Designing a minibinder against a Marispirochaeta DjlA-domain protein

The target is the co-chaperone DjlA N-terminal domain-containing protein from Marispirochaeta.

Target sequence: MRISQLDWEAKMFLAGCIKSAIMADGRFGDDELAELEELESDLPFRDFPAALEEFEAVVKDSESFWEMAEEIQKKDIQELILSILREISLREGFPDEHELELISDLERVWNFQ

Starting binder sequence: SEVLEKIAEIARKILEEIDSNSSPTDRHLFLSFISNEIENLKKEIEFFSEEEKEFFSELMSEFSELVSNVAKSAGEGFPEEDKRKFEEFLKKVQ

The predicted pose of the binder on its target:
């Protein structure tokens, strides 16, 4: 399964997860935007800016984030999202505790264990 | 002003999160949402007069640095020093 095959809600959620993972390094502003642009060029996620914008308009707190995660019920979609987040967490020189914890919490919510 | 009230509201949200028992994941998600609120506030300031932009430029720079420091420590817990700095900042904008 590929990112281009995701429905819009799944693209929105994936975009939100990607931003959250990048922002977890504690750097804000232009440095974080540059890192986000680099990941966009490496991922086949052409509509990432639009998906992220809609995610941010709808999801404003942790409760809403986890509610949206629970609405993603298809196993192949859940597996794709997890695989992309694992790929990001394995990037050389950028290990991130938040990315690992986010992956673990999503696996728990989606019953991947 | 309305922008000062929004800055104070964001600072209070951060202070509440510092005192909370949130999981590390929920702390990082919270900071991601705070980052979005700060960016939206910066966009609002862009429509201000040059005098107002100058006033808010210094304030937003200080605020962004405080938030960045909290974000760097969120996975390990929030240092008491960061809490004190936010309390001091909040008094300044109120």

All structures and binding effects here are computed predictions rather than measurements.

1. Does giving the binder lysine in place of Ala71 and leucine in place of Lys72 improve or worsen binding? Prediction: neither; it looks neutral. In helix 3, Ala71 rests against target Phe28, whereas lysine only grazes target Met23. Leu72 gives up a faint contact with target Gly26. Two packing contacts elsewhere also disappear, at no evident cost. Only improvements are carried forward, so the starting design remains the running best.

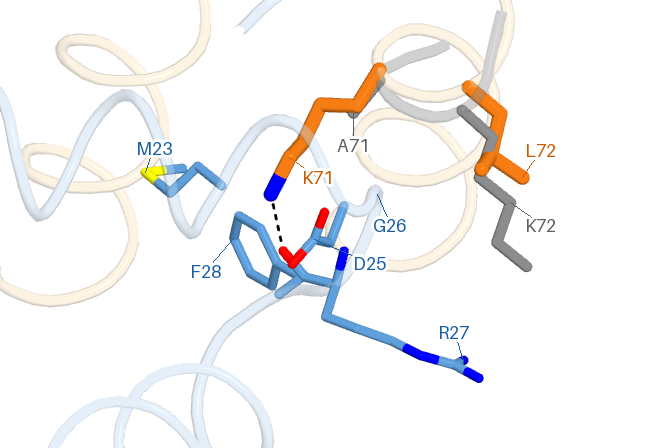
Lysine in place of Ala71 and leucine in place of Lys72 near target Met23, Gly26 and Phe28, with old side chains gray, new ones orange and target residues blue. These views use one predicted model apiece and draw its polar contacts as dashes; the discussion ignores those that don't recur across predictions.

2. Would asparagine in place of His28 and histidine in place of Lys72 make the binder bind any differently? Prediction: no, essentially no differently. In helix 2, the smaller Asn28 keeps target Ala24 but loses target His98, while position 72 still brushes target Gly26. A new backbone hydrogen bond from binder Ser32 to target Lys19 may compensate.

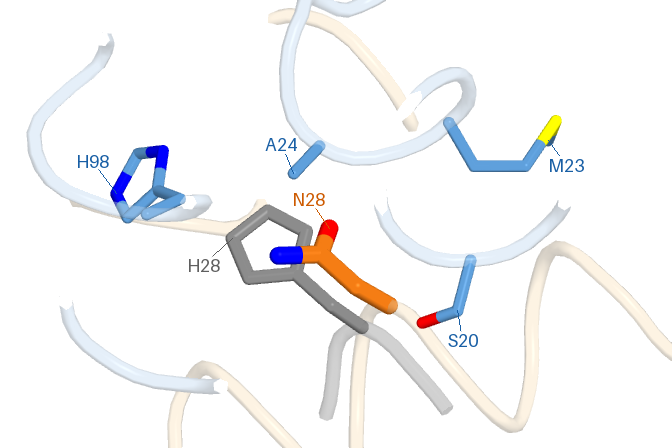
Asparagine in place of His28, with target Ala24 and His98.

3. Can methionine in place of Leu29, serine in place of Asn36 and arginine in place of Lys72 be regarded as beneficial? Prediction: no, they are detrimental. In helix 2, Leu29 packs against the target's aromatic Phe65 and Trp66, and Asn36 against target Glu56. The variant has no reliable modelled placement, so the responsible substitution is unclear.

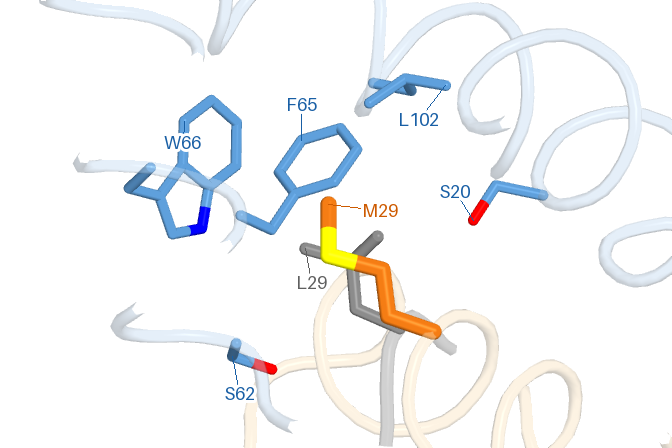
Methionine in place of Leu29, with target Phe65 and Trp66.

4. Is a variant with serine in place of Thr25 and phenylalanine in place of His28 expected to keep, gain or lose binding? Prediction: likely to keep it. In helix 2, serine retains threonine's hydrogen bond to target Asp105 but, lacking the methyl group, stops packing against target Trp66 and Leu102. The binder's Phe28 adds target Met23 to histidine's partners, Ala24 and His98.

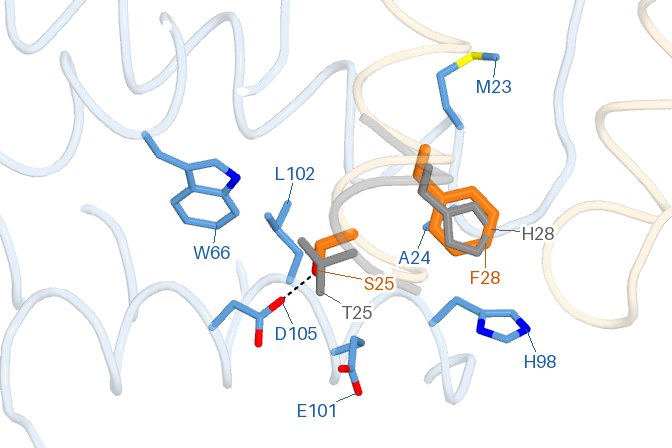
Serine in place of Thr25 and phenylalanine in place of His28, with target Met23, His98 and Asp105.

5. Do valine in place of Leu29 and histidine in place of Lys72 strengthen the binder's hold? Prediction: no, binding gets weaker. Valine keeps target Phe65 but loses Trp66, while His72 gains a hydrogen bond to the backbone of target Gly26. Since His72 appeared in a neutral variant, the shorter side chain at 29 is the likelier cause.

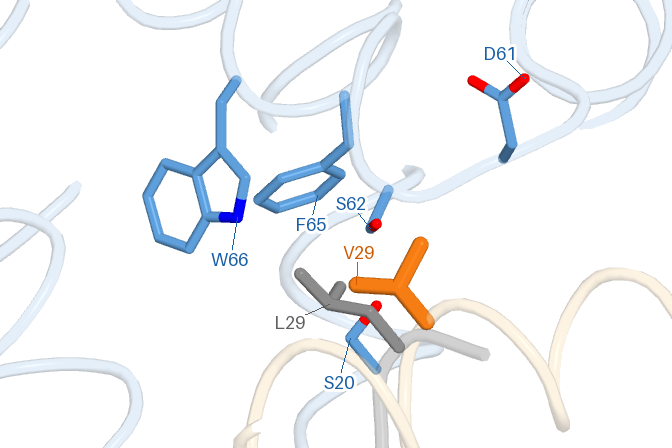
Valine in place of Leu29, with target Phe65 and Trp66.

6. Do histidine in place of Pro24, phenylalanine in place of Leu29 and aspartate in place of Leu31 improve or worsen binding? Prediction: they worsen it greatly. In helix 2, Pro24 lies against target Glu101 and Leu31 skims target Phe28. The new complex cannot be modelled with confidence, but a bulky ring at 29 or a charge near a hydrophobic surface could be unfavorable.

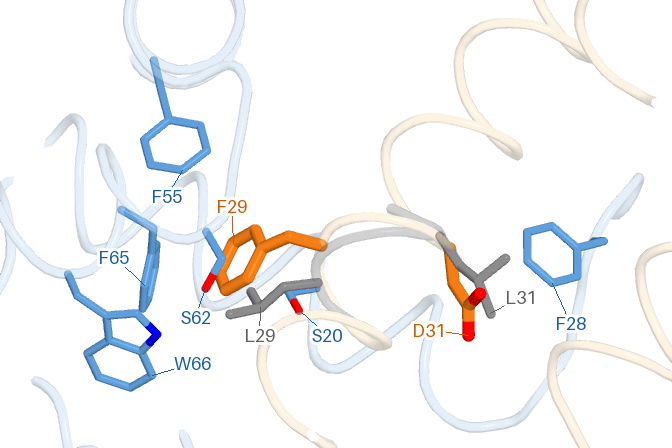
Phenylalanine in place of Leu29 and aspartate in place of Leu31, with target Phe28, Phe65 and Trp66.

7. Would leucine in place of Asp26, glutamate in place of Leu29 and alanine in place of Lys72 change binding? Prediction: yes, it becomes far weaker. No dependable arrangement emerges. Leucine cannot reproduce the hydrogen bond from Asp26, in helix 2, to target Trp66, and glutamate would bring a charge against the target's aromatic rings. Either could be costly.

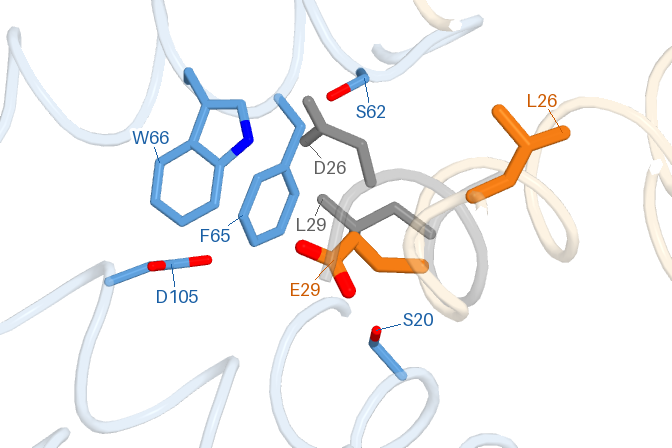
Glutamate in place of Leu29 and leucine in place of Asp26, with target Phe65 and Trp66.

8. Can methionine in place of Asp26 and leucine in place of Phe33 be considered beneficial? Prediction: no, they are highly detrimental. Phe33, in helix 2, covers the target's loop at Val59, Lys60 and Asp61. The variant's position is uncertain, though it again removes the carboxylate that bonds to target Trp66.

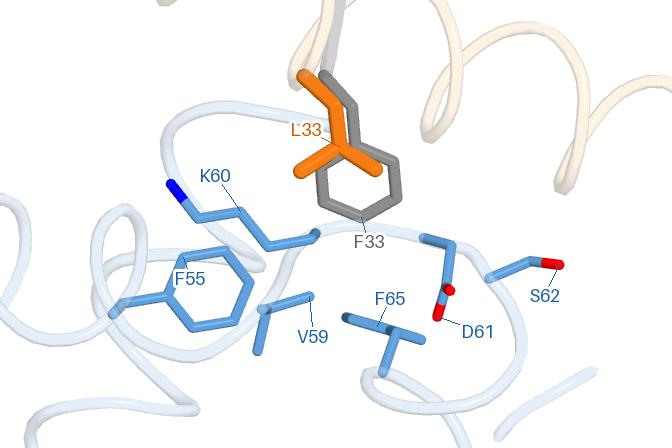
Leucine in place of Phe33, with target Val59, Lys60 and Asp61.

9. With lysine in place of Ser32 and threonine in place of Ser68, should the binder keep, gain or lose binding? Prediction: likely to lose binding. Ser32, in helix 2, lightly meets target Lys19 and Ser20; Ser68, in helix 3, skims target Gly26 and Phe28. Without a trustworthy model of the complex, crowding or repulsion between the two lysines is only a possibility.

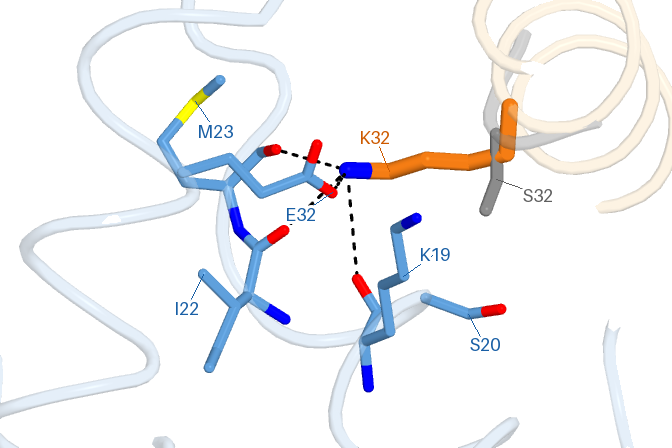
Lysine in place of Ser32, with target Lys19 and Ser20.

10. Do serine in place of Thr25, valine in place of Phe30 and arginine in place of Phe33 strengthen binding? Prediction: no, it gets much weaker. The docking is unresolved. Ser25 was tolerated earlier, which points toward the other two. Arginine puts a charge where a ring met the target's loop, and Phe30, in helix 2 without lasting target contact, may support the binder's fold.

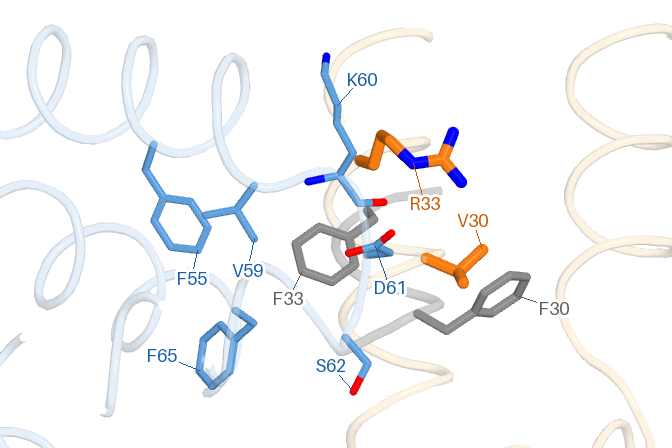
Arginine in place of Phe33 and valine in place of Phe30, with target Val59, Lys60 and Asp61.

11. Do asparagine in place of Asp26 and arginine in place of Ala71 improve or worsen binding? Prediction: neither. Asn26 preserves the hydrogen bond to target Trp66 and adds packing against Ser62, suggesting that the bond matters more than the charge. Arg71 trades target Phe28 for packing and a backbone hydrogen bond at target Met23.

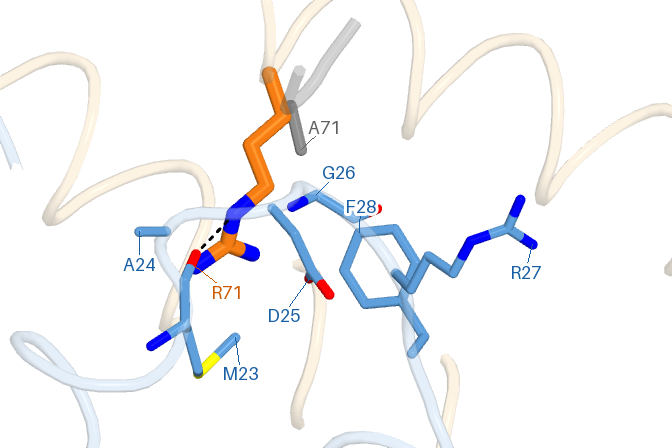
Arginine in place of Ala71, with target Met23 and Phe28.

12. Would phenylalanine in place of His28 and leucine in place of Val67 alter binding? Prediction: no, essentially not. The new ring again reaches target Met23, and Leu67, in helix 3, meets target Phe28 as valine does. Both positions seem to accept these hydrophobic replacements.

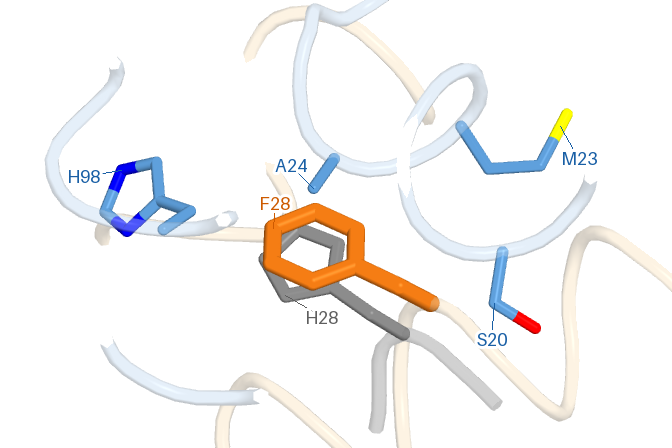
Phenylalanine in place of His28, with target Met23, Ala24 and His98.

13. Are tyrosine in place of Phe33 and asparagine in place of Ser35 beneficial? Prediction: no, they are detrimental. Ser35, in helix 2, sits against target Phe28. The variant finds no convincing placement; the added hydroxyl beside the target's loop or the larger side chain at 35 may fit poorly.

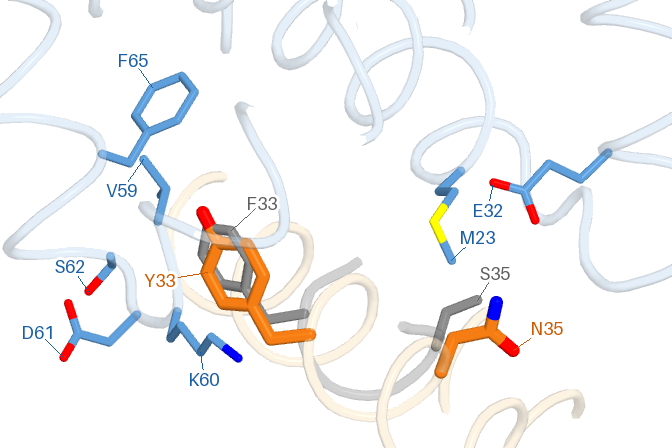
Tyrosine in place of Phe33 and asparagine in place of Ser35, with target Met23, Glu32 and Lys60.

14. Is a variant with valine in place of Ala71 and leucine in place of Phe86 expected to keep, gain or lose binding? Prediction: likely to gain binding. Valine keeps target Phe28 and adds Met23 and Gly26, plausibly filling space that alanine leaves open. Binder Thr25 also gains a hydrogen bond to the backbone of target Glu101. Position 86, in helix 4, makes no lasting target contact either way, though an indirect effect is possible. Both substitutions enter the running best.

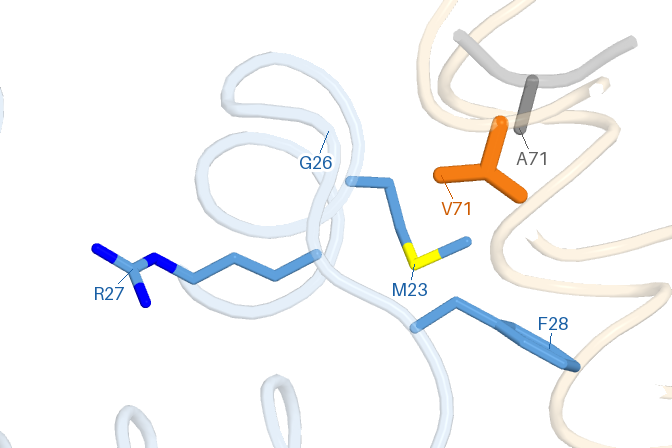
Valine in place of Ala71, with target Met23, Gly26 and Phe28.

15. Do isoleucine in place of Leu29 and threonine in place of Asn36 strengthen the binder's hold? Prediction: yes, greatly. Isoleucine keeps leucine's current target partners, Ser62, Phe65 and Trp66. Threonine still packs against target Glu56 and now hydrogen bonds to both it and target Lys19. Those bonds may explain the gain despite lost contacts with target Glu101, although neither substitution is tested alone. Both are carried forward.

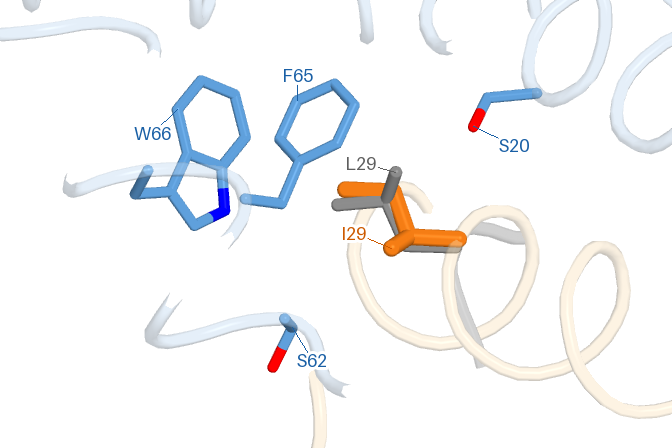
Isoleucine in place of Leu29, with target Ser62, Phe65 and Trp66.

16. Do tryptophan in place of Ile38 and histidine in place of Glu76 improve or worsen binding? Prediction: they worsen it greatly. Trp38, in helix 2, still meets target Phe28. His76, in helix 3, keeps the hydrogen bond to target His98 and adds packing there. The contacts do not explain the loss.

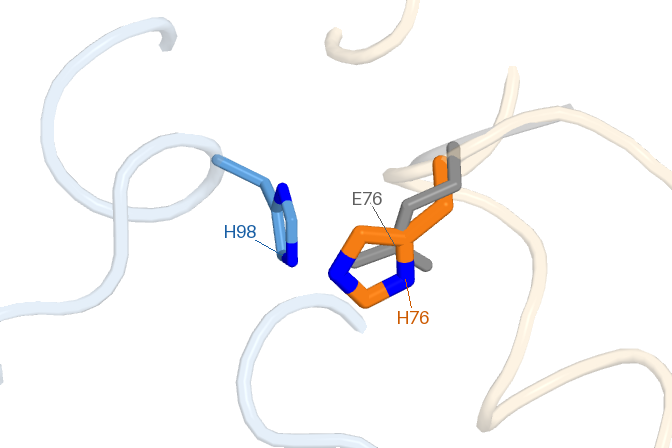
Histidine in place of Glu76, with target His98.

17. Would valine in place of Ile29 and aspartate in place of Ser35 make any difference to binding? Prediction: yes, it becomes far weaker. In the running best, Ser35 packs against target Met23 and Phe28 and hydrogen bonds to target Glu32, which aspartate would probably repel. Valine again shortens position 29. The variant's placement is too uncertain to check either explanation.

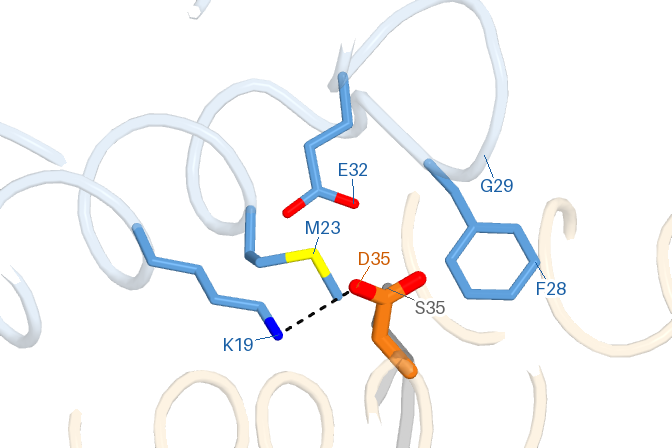
Aspartate in place of Ser35, with target Met23, Phe28 and Glu32.

18. Can phenylalanine in place of His28, leucine in place of Phe33 and aspartate in place of Glu76 be regarded as beneficial? Prediction: yes, they are beneficial. Position 28 keeps target Met23, Ala24 and His98. Leu33 retains target Lys60 and Asp61 but loses Phe55, Glu56 and Val59, and the shorter Asp76 gives up the hydrogen bond to target His98. These sparser contacts do not account for the gain. Leucine's acceptance here does suggest that Met26 was the problem in variant 8. All three are carried forward.

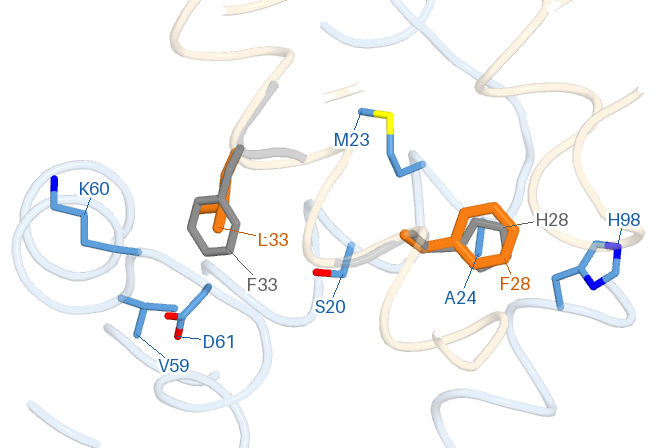
Leucine in place of Phe33 and phenylalanine in place of His28, with target Met23, Lys60, Asp61 and His98.

This last variant is the best overall, with a confidently modelled interface and far better predicted binding than the start. It carries Phe28, Ile29, Leu33, Thr36, Val71, Asp76 and Leu86.

Final binder sequence: SEVLEKIAEIARKILEEIDSNSSPTDRFIFLSLISTEIENLKKEIEFFSEEEKEFFSELMSEFSELVSNVVKSAGDGFPEEDKRKLEEFLKKVQ

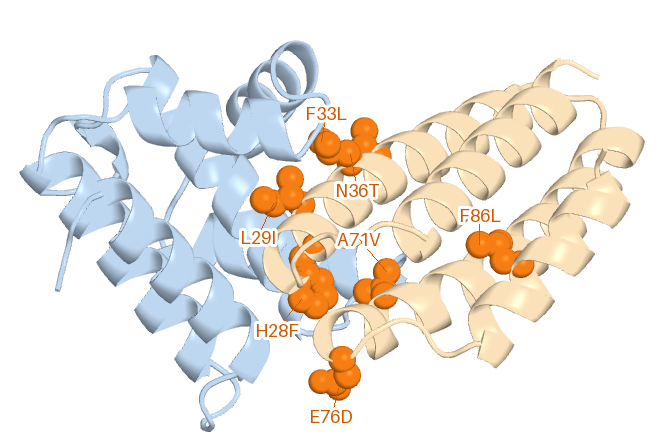
The whole final complex, with the target pale blue, the binder pale orange and side chains that differ from the start as orange spheres.

The predictions favor hydrophobic packing flanked by short hydrogen-bonding side chains, mostly from helix 2. Binder position 29 suits isoleucine or leucine against target Phe65 and Trp66. Position 26 suits aspartate or asparagine, bonding to Trp66, and position 25 a hydroxyl for target Asp105. Threonine at 36 bridges target Lys19 and Glu56, with serines at 32 and 35 meeting target Lys19 and Glu32. Binder Ile38, Val67 and Val71 pack around target Phe28. Phenylalanine or histidine at 28 covers target Met23, Ala24 and His98, and leucine or phenylalanine at 33 meets the target's Lys60 loop.

The predictions disfavor variants with hydrophobic residues at 26; valine, methionine, phenylalanine or glutamate at 29; lysine at 32; arginine or tyrosine at 33; asparagine or aspartate at 35; and tryptophan at 38 together with histidine at 76. Every substitution was tried in combination, so these preferences remain inferences.